# Recognition of a DUF4440 domain-containing protein by a nanobody

The target was a DUF4440 domain-containing protein from Streptomyces.

Target sequence: MCRPAPLEDAVTSDGESQVDTDREPDAVRAAVEGELRLMDPAVRSSRAEVVRLLDPEFTEVGASGRRHTYAEMIAELHDHPGSSVDGPVYEPSDITGVLLAPNLVHLTYETLFDGRRALRSSLWRKQDDHTGWRMYYHQGTPTS

Starting nanobody, numbered sequentially along the chain: EVQLVESGGGLVQAGGSLRLSCVASGITKLGAMMAWYRQPPGNERDWVATIYEGYKVYADSVKGRFTVSRDNAKNTLYLQMNSLEPEDTATYYCWDIGRRIWGQGTLVTVSS

This is the structural model for those sequences.
């Protein structure tokens, strides 16, 4: 198992353009913020929000082993797990992010959903400075 | 029964400020993931802000003007709204995502 190196920098000197002691890179923070948005049932069922948060080339492999594409996600918003405000909600923990390239963040985390735990991996890709970060890939792996 | 009650709404002039509160009862602490939504008159509910641990996420329309925060000792979620615009007029709801509980709403009216 390969552990990615930390990308955080602490900046305390007066000569820097930023004195923010938050050690999480801006890119990783943006990706985590997007991931958290996608765990809200109201977001997962909103076409406008999902279009903002998913890369047009998005694909995923769910914890069930089923594959989904961007087009399927948009077409079936209300049918996906976690999209009902009256149903189960993903509860994340242990979110870790690594900036793999200037435009690519890898997130890993665990979820509890309807009593079931799964390990999650997602890739977030930056489209450009105006459109920001979007989820390119997601995979869930059930734990026993 | 668990309830979320928002307060702090009212009539305010454009450019003004309000602080909304959301107090939980019937539970010992707010959920880990909390959000604010708003429903403008005649429209659907729109997401405003989400707070989870050290992460605070905002809709583009309010970023830089609104601040979400929480006080776990008081079991209270806050929304500080500054530089209010008429387009911010809405009923504001707090949302406990994990428990799937909406508050009752508090009306904010921003007059020009």
């Amino acid at each position: 198992m390969c552990r990615p190196a930390p990308l955080e920098d602490a900046v305390t000197s007066d000569g820097e353009s930023q004195v923010d002691t938050d050690r999480e890179p801006d890119a990783v923070r943006a990706a985590v913020e997007g991931e958290l948005r996608l765990m809200d049932p109201a977001v997962r069922s909103s076409r406008a929000e999902v279009v903002r948060l998913l890369d047009p080339e998005f694909t995923e492999v769910g914890a069930s082993g089923r594959r989904h594409t961007y087009a399927e996600m948009i077409a079936e918003l209300h049918d996906h797990p976690g999209s009902s405000v009256d149903g189960p909600v993903y509860e994340p923990s242990d979110i870790t992010g690594v900036l793999l390239a200037p435009n690519l963040v890898h997130l890993t985390y665990e979820t509890l959903f309807d009593g079931r735990r799964a390990l999650r991996s997602s890739l977030w890709r930056k489209q450009d400075d105006h459109t920001g970060w979007r989820m390119y890939y997601h995979q869930g792996t059930p734990t026993s | 029964e668990v309830q979320l009650v928002e307060s702090g709404g009212g009539l305010v002039q454009a450019g003004g400020s309000l602080r909304l509160s959301c107090v939980a009862s019937g539970i010992t602490k707010l959920g880990a993931m909390m959000a604010w939504y708003r429903q403008p008159p005649g429209n659907e509910r729109d997401w405003v802000a989400t707070i989870y641990e050290g992460y605070k996420v905002y809709a583009d329309s309010v970023k830089g003007r609104f601040t979400v925060s929480r006080d776990n000792a008081k079991n209270t979620l806050y929304l500080q709204m500054n530089s209010l615009e008429p387009e911010d007029t809405a009923t504001y709801y707090c949302w406990d995502i994990g428990r799937r509980i909406w508050g009752q709403g508090t009306l904010v009216t921003v007059s020009s």

All structures and outcomes described here were predicted by computation, and none was measured in an experiment.

## 1. Mutant A32R

A32R, in CDR1, ranked higher than the starting nanobody and became the parent sequence. Ala32 had made no consistent contact, whereas Arg32 grazed the target's Pro92 and Ser93, and the nanobody shifted position. Such light contact hardly explained the gain, although a polar side chain may have suited the rim of the interface.

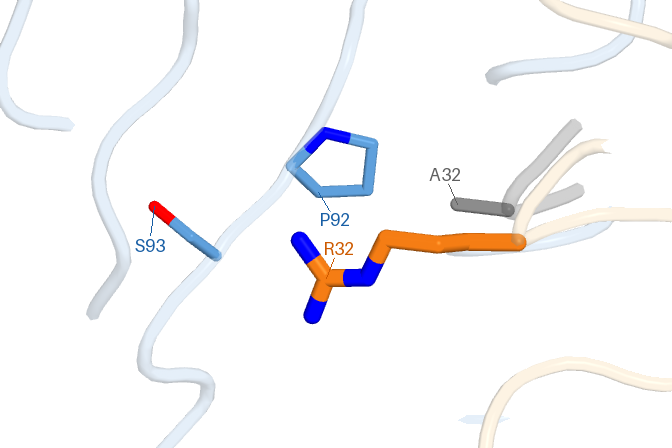
A32R beside target Pro92 and Ser93, with the old side chain in gray, the new one in orange and target residues in blue. Each close-up shows one of several predicted models, with close polar atoms joined by dashes; the text follows the consensus of the predictions, so the two can differ.

## 2. Mutant R100K

The CDR3 substitution R100K was inferior by the score and was discarded. Arg100 had lain against target Asp86, Gly87 and Val89, hydrogen-bonding to the Gly87 backbone. Lysine kept that bond and the Val89 contact but lost the remaining packing as the nanobody moved. The broad, flat guanidinium group probably covered this loop better than an amine could.

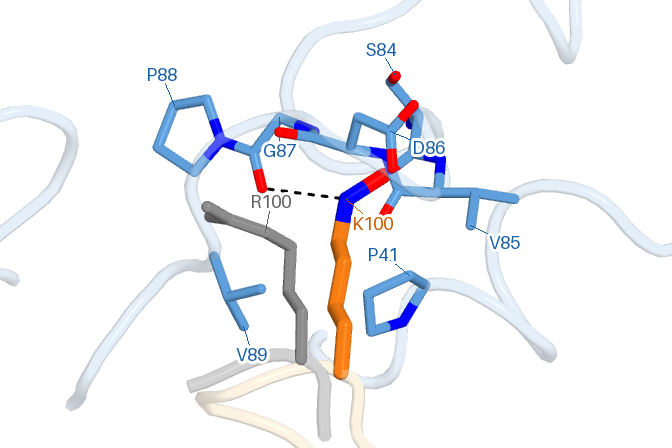
R100K with the target segment from Ser84 to Val89.

## 3. Mutant W95F/G98E

Together, W95F and G98E in CDR3 ranked far lower, and neither was kept. In the parent sequence, Trp95 donated a hydrogen bond to target Asp40, and Gly98 brushed target Val89. The mutant could not be placed reliably on the target. Phenylalanine lacks the indole donor, and glutamate brought bulk and negative charge toward an acidic surface, so either might have been responsible.

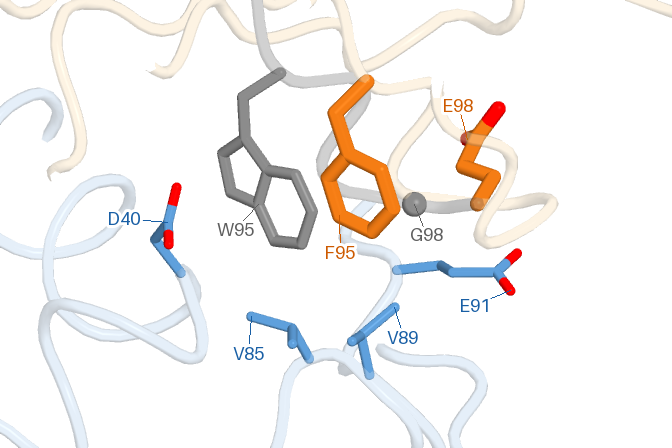
W95F and G98E with target Asp40, Val85, Val89 and Glu91.

## 4. Mutant M33W/G98A

Combining M33W in CDR1 with G98A in CDR3 gave a mutant that was superior by the score, and both were carried forward. Met33 had contacted target Leu36, Met39 and Pro92. The larger indole gave up Leu36 but spread across Met39, Asp40 and the stretch from Val89 to Pro92. Ala98 rested against target Glu91, where glycine had only skimmed Val89.

Elsewhere, nanobody Asp60 gained a salt bridge to target Arg52, while nanobody Trp95 lost its hydrogen bond to Asp40. Broader packing plausibly explained the gain, but the substitutions could not be credited separately.

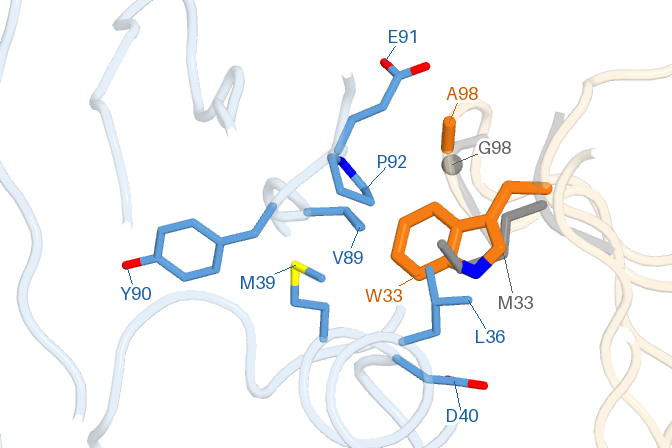
M33W and G98A with target Leu36, Met39, Asp40 and Val89 to Pro92.

## 5. Mutant Y52F/G54D

The CDR2 pair Y52F and G54D ranked lower and was set aside. Tyr52 had packed against target Leu36, Pro92 and Ile95 and hydrogen-bonded to the Pro92 backbone. Phenylalanine, lacking the hydroxyl, lost that bond and the Ile95 contact. Gly54 had lightly touched target Glu16 and Thr21, whereas Asp54 found no lasting partner. The nanobody shifted, and its Arg100 reached target Val85. The missing bond or repulsion from Glu16 could have accounted for the decline.

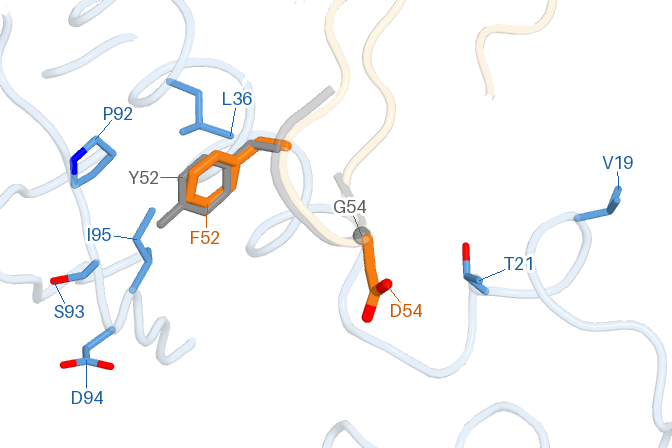
Y52F and G54D with target Thr21, Leu36, Pro92 and Ile95.

## 6. Mutant E53V

By the score, E53V in CDR2 was inferior, so glutamate stayed. The substitution exchanged a marginal contact with target Glu16 for an equally marginal one with Val19, and nanobody Trp95 regained its hydrogen bond to target Asp40. These contacts did not explain the result.

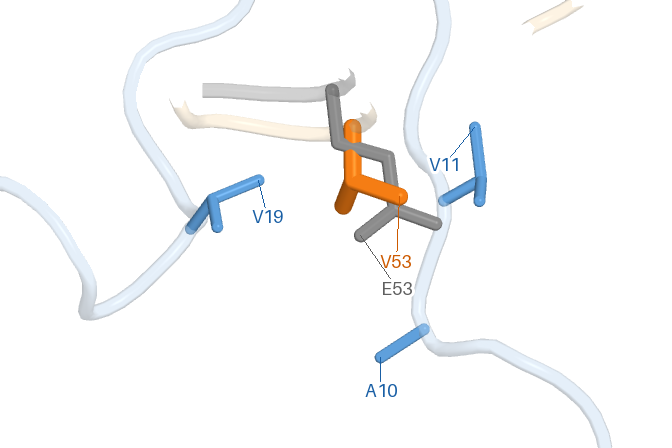
E53V with target Ala10, Val11 and Val19.

## 7. Mutant R32I/W95F

With R32I in CDR1 and W95F in CDR3, the nanobody ranked far lower, and the parent sequence stood. Arg32 had skirted target Glu91, Pro92 and Ser93, while Trp95 had leaned on Asp40, Pro41 and Val85. No dependable complex emerged for comparison. W95F had again accompanied a large loss, but a hydrophobic residue at the peripheral position 32 was also a possible cause.

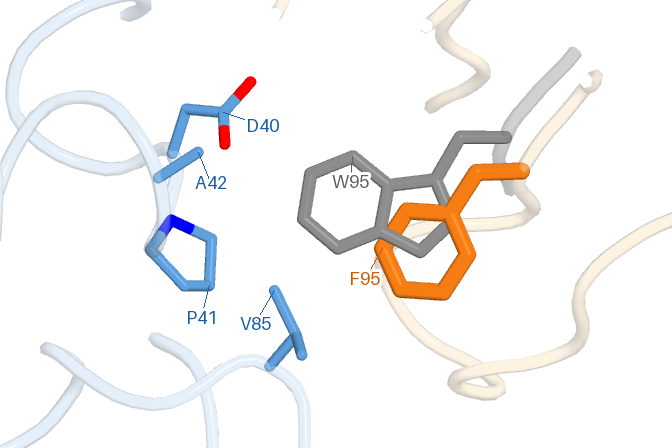
W95F with target Asp40, Pro41, Ala42 and Val85.

## 8. Mutant W33M/R100K

The CDR1 reversion W33M, paired with R100K in CDR3, was greatly inferior by the score and was dropped. Its position on the target was uncertain. It lacked both the indole that had spanned target Met39, Asp40 and Val89 to Pro92 and the arginine that had bonded to the Asp86 and Gly87 backbones. R100K alone had cost less in an earlier parent sequence, suggesting that removing Trp33 added to the damage.

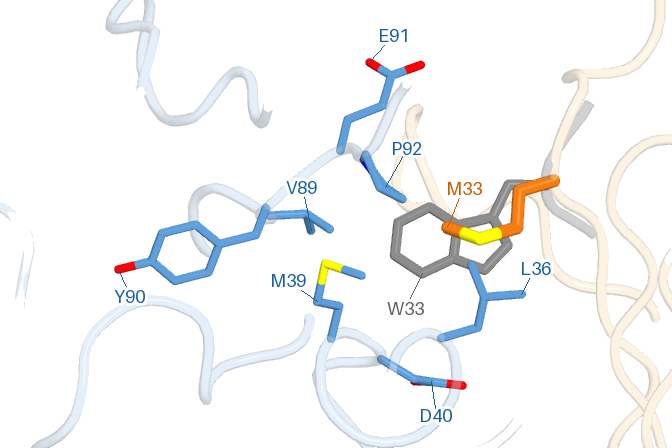
W33M, overlaid on the parent sequence's pose, with target Leu36, Met39, Asp40 and Val89 to Pro92.

## 9. Mutant R32L

On its own, R32L in CDR1 ranked far lower and was rejected. Leucine lost the arginine's glancing contacts with target Glu91, Pro92 and Ser93, and the nanobody settled differently. The penalty seemed too large for such slight contacts. Taken with the R32I mutant, it suggested that this position tolerated bulky hydrophobic side chains poorly.

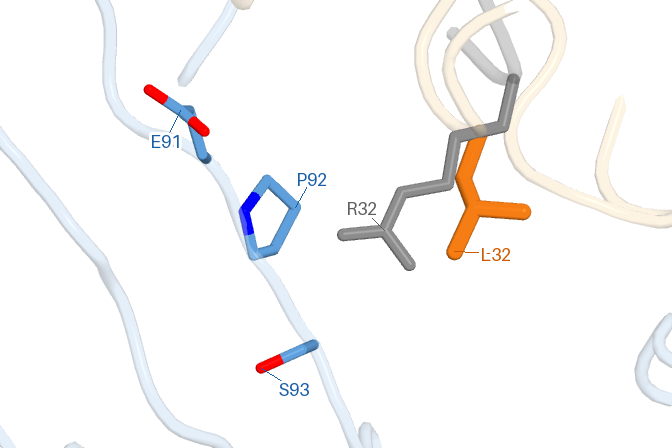
R32L with target Glu91, Pro92 and Ser93.

## 10. Mutant Y52F/A98V

Y52F in CDR2 with A98V in CDR3 proved far inferior by the score, leaving the parent sequence unchanged. The pair removed the hydroxyl from Tyr52, which had bonded to the target's Pro92 backbone, and enlarged the side chain facing target Glu91. No convincing arrangement was predicted, so the cause remained open, although both mutants carrying Phe52 had fared poorly.

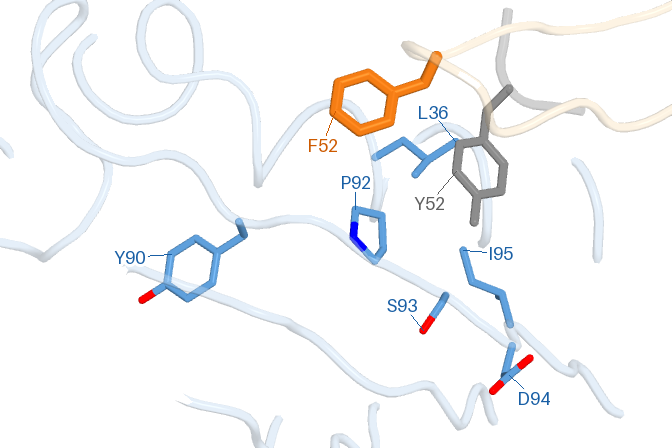
Y52F with target Leu36, Tyr90 and Pro92 to Ile95.

## 11. Mutant R32T/V57I

The mutant carrying R32T in CDR1 and V57I in CDR2 ranked higher and became the parent sequence. Thr32 gave up the arginine's faint contacts and formed no steady ones. Val57 had lain against Glu33 and Arg37 on a target helix, whereas Ile57 met Glu33 and Leu36. The salt bridge from nanobody Asp60 to target Arg52 disappeared.

Hydrophobic contact with Leu36 may have helped, though this pair did not isolate it. Position 32 evidently did not require a positive charge.

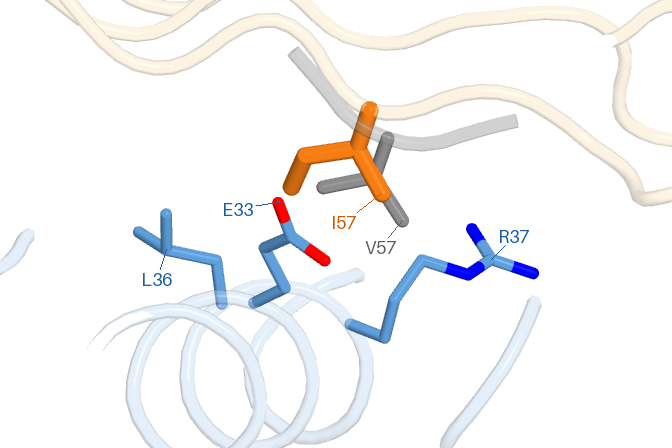
V57I with target Glu33, Leu36 and Arg37.

## 12. Mutant W33H/I97L

W33H in CDR1 and I97L in CDR3 left the ranking essentially unchanged and were not adopted. Histidine contacted target Leu36 in place of the tryptophan's Met39, Asp40, Val89 and Pro92. Leu97 rested on target Asp40 as isoleucine had, and nanobody Ile57 picked up target Arg37. The narrower packing at position 33 brought no evident net penalty, so a smaller aromatic ring appeared acceptable in this combination.

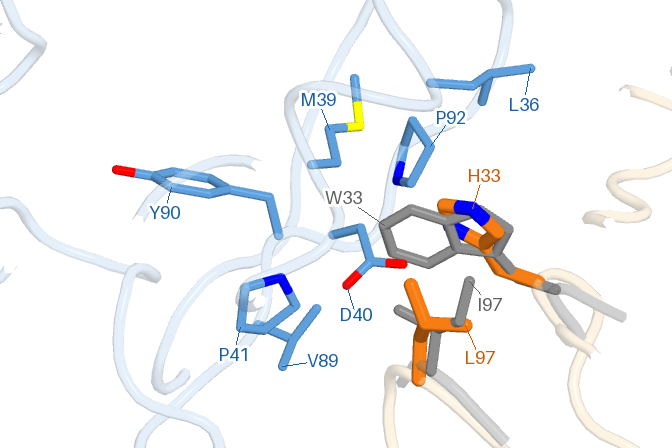
W33H and I97L with target Leu36, Met39, Asp40, Val89 and Pro92.

## 13. Mutant Y55N/I57H

The CDR2 substitutions Y55N and I57H ranked about level with the parent sequence, which was retained. Tyr55 had hydrogen-bonded to target Glu24 and packed against Glu24, Arg29, Val32 and Leu36, and asparagine preserved none of this. His57 kept target Glu33 but lost Leu36, while the nanobody's framework Trp47 gained contact with Glu33. The contacts left unexplained why so much lost packing cost so little.

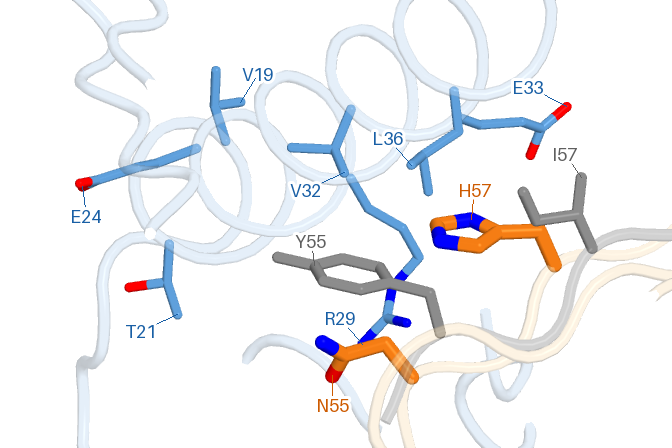
Y55N and I57H with target Glu24, Arg29, Val32, Glu33 and Leu36.

## 14. Mutant Y52Q/I97L

A far lower rank followed Y52Q in CDR2 and I97L in CDR3, and both were discarded. The mutant had no well-defined placement on the target. I97L, at a position facing target Asp40, had been tolerated alongside W33H, making Y52Q the likelier cause. Glutamine can form hydrogen bonds, but it presumably could not replace a rigid ring seated against target Leu36, Pro92 and Ile95.

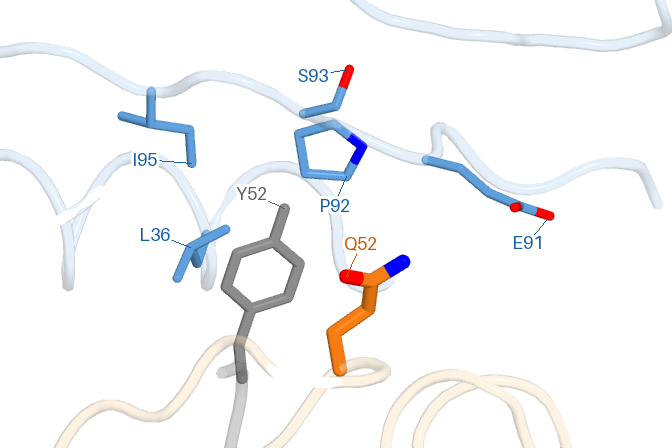
Y52Q with target Leu36, Glu91, Pro92, Ser93 and Ile95.

## 15. Mutant W95L/I97Y

In CDR3, W95L with I97Y was superior by the score, and both entered the parent sequence. Leu95 surrendered the tryptophan's contacts with target Pro41 and Val85 without forming steady new ones. Tyr97 packed against target Asp40, as isoleucine had, and added a hydrogen bond to it. Nanobody Trp33 also regained target Tyr90 and Glu91, and nanobody Ile57 reached target Arg37.

A phenolic hydroxyl is a good donor for a carboxylate, and the smaller Leu95 may have made room for the ring, but neither substitution was tried alone.

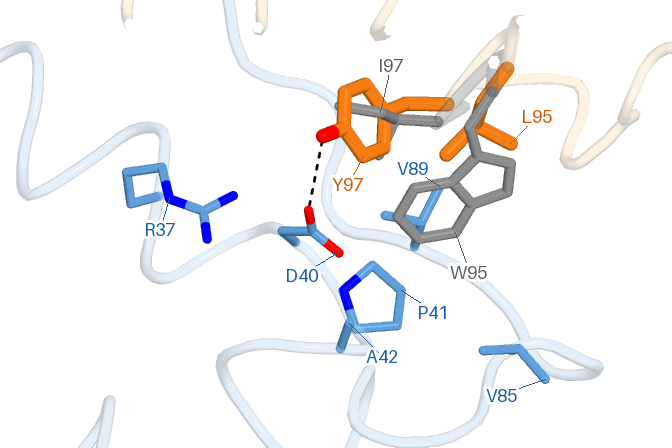
W95L and I97Y with target Arg37, Asp40, Pro41 and Val85.

## 16. Mutant A98V

A98V in CDR3 was comparable by the score, and alanine remained. Valine lay against target Glu91 just as alanine had, while nanobody Trp33 lost its contact with that residue. This tolerance pointed to Y52F as the main liability in Y52F/A98V, although the parent sequence had since changed.

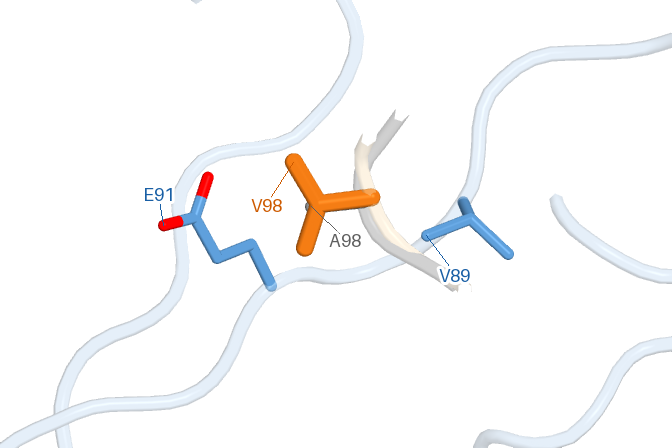
A98V with target Val89 and Glu91.

## 17. Mutant I57V

The CDR2 reversion I57V ranked lower, so isoleucine was kept. Valine still met target Glu33 and Arg37 but no longer reached Leu36. This single substitution isolated the benefit of Ile57 and suggested that its extra carbon supplied useful hydrophobic packing against the helix.

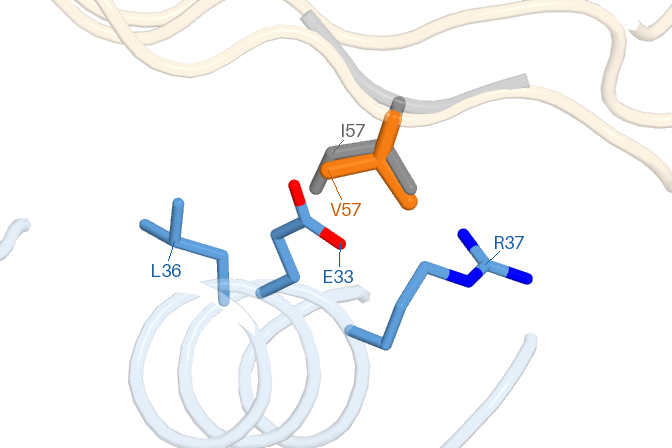
I57V with target Glu33, Leu36 and Arg37.

## The final design and the target's preferences

The best design was mutant 15, which carried A32T, M33W, V57I, W95L, I97Y and G98A relative to the start. It ranked far higher than the starting nanobody, and its interface was predicted with confidence.

Final sequence: EVQLVESGGGLVQAGGSLRLSCVASGITKLGTWMAWYRQPPGNERDWVATIYEGYKIYADSVKGRFTVSRDNAKNTLYLQMNSLEPEDTATYYCLDYARRIWGQGTLVTVSS

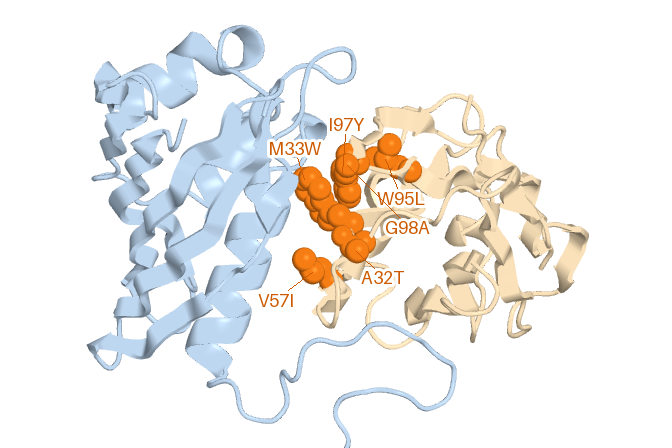
The whole final complex, with the target in pale blue, the nanobody in pale orange and side chains that differ from the start as orange spheres.

The predictions favored aromatic side chains around target Leu36, Met39 and Pro92. On the nanobody, this meant tyrosine at position 52, with its hydrogen bond to the target backbone, and tryptophan at 33, where histidine was tolerated in one pairing. They also favored isoleucine at 57 to reach target Leu36 and arginine at 100 to bond with the backbone of target Asp86 and Gly87.

In the best design, target Asp40 received hydrogen bonds from nanobody Tyr97, introduced together with Leu95, and from framework Tyr37. Alanine or valine served at nanobody position 98, and polar arginine or threonine at 32. Nanobody Tyr55 made extensive contacts yet appeared replaceable.

The predictions disfavored bulky hydrophobic residues at nanobody position 32, valine at 53 or 57, and lysine at 100. On the less direct evidence of paired substitutions, they also argued against Asp54, Phe95, Glu98 and the replacement of Tyr52 by phenylalanine or glutamine.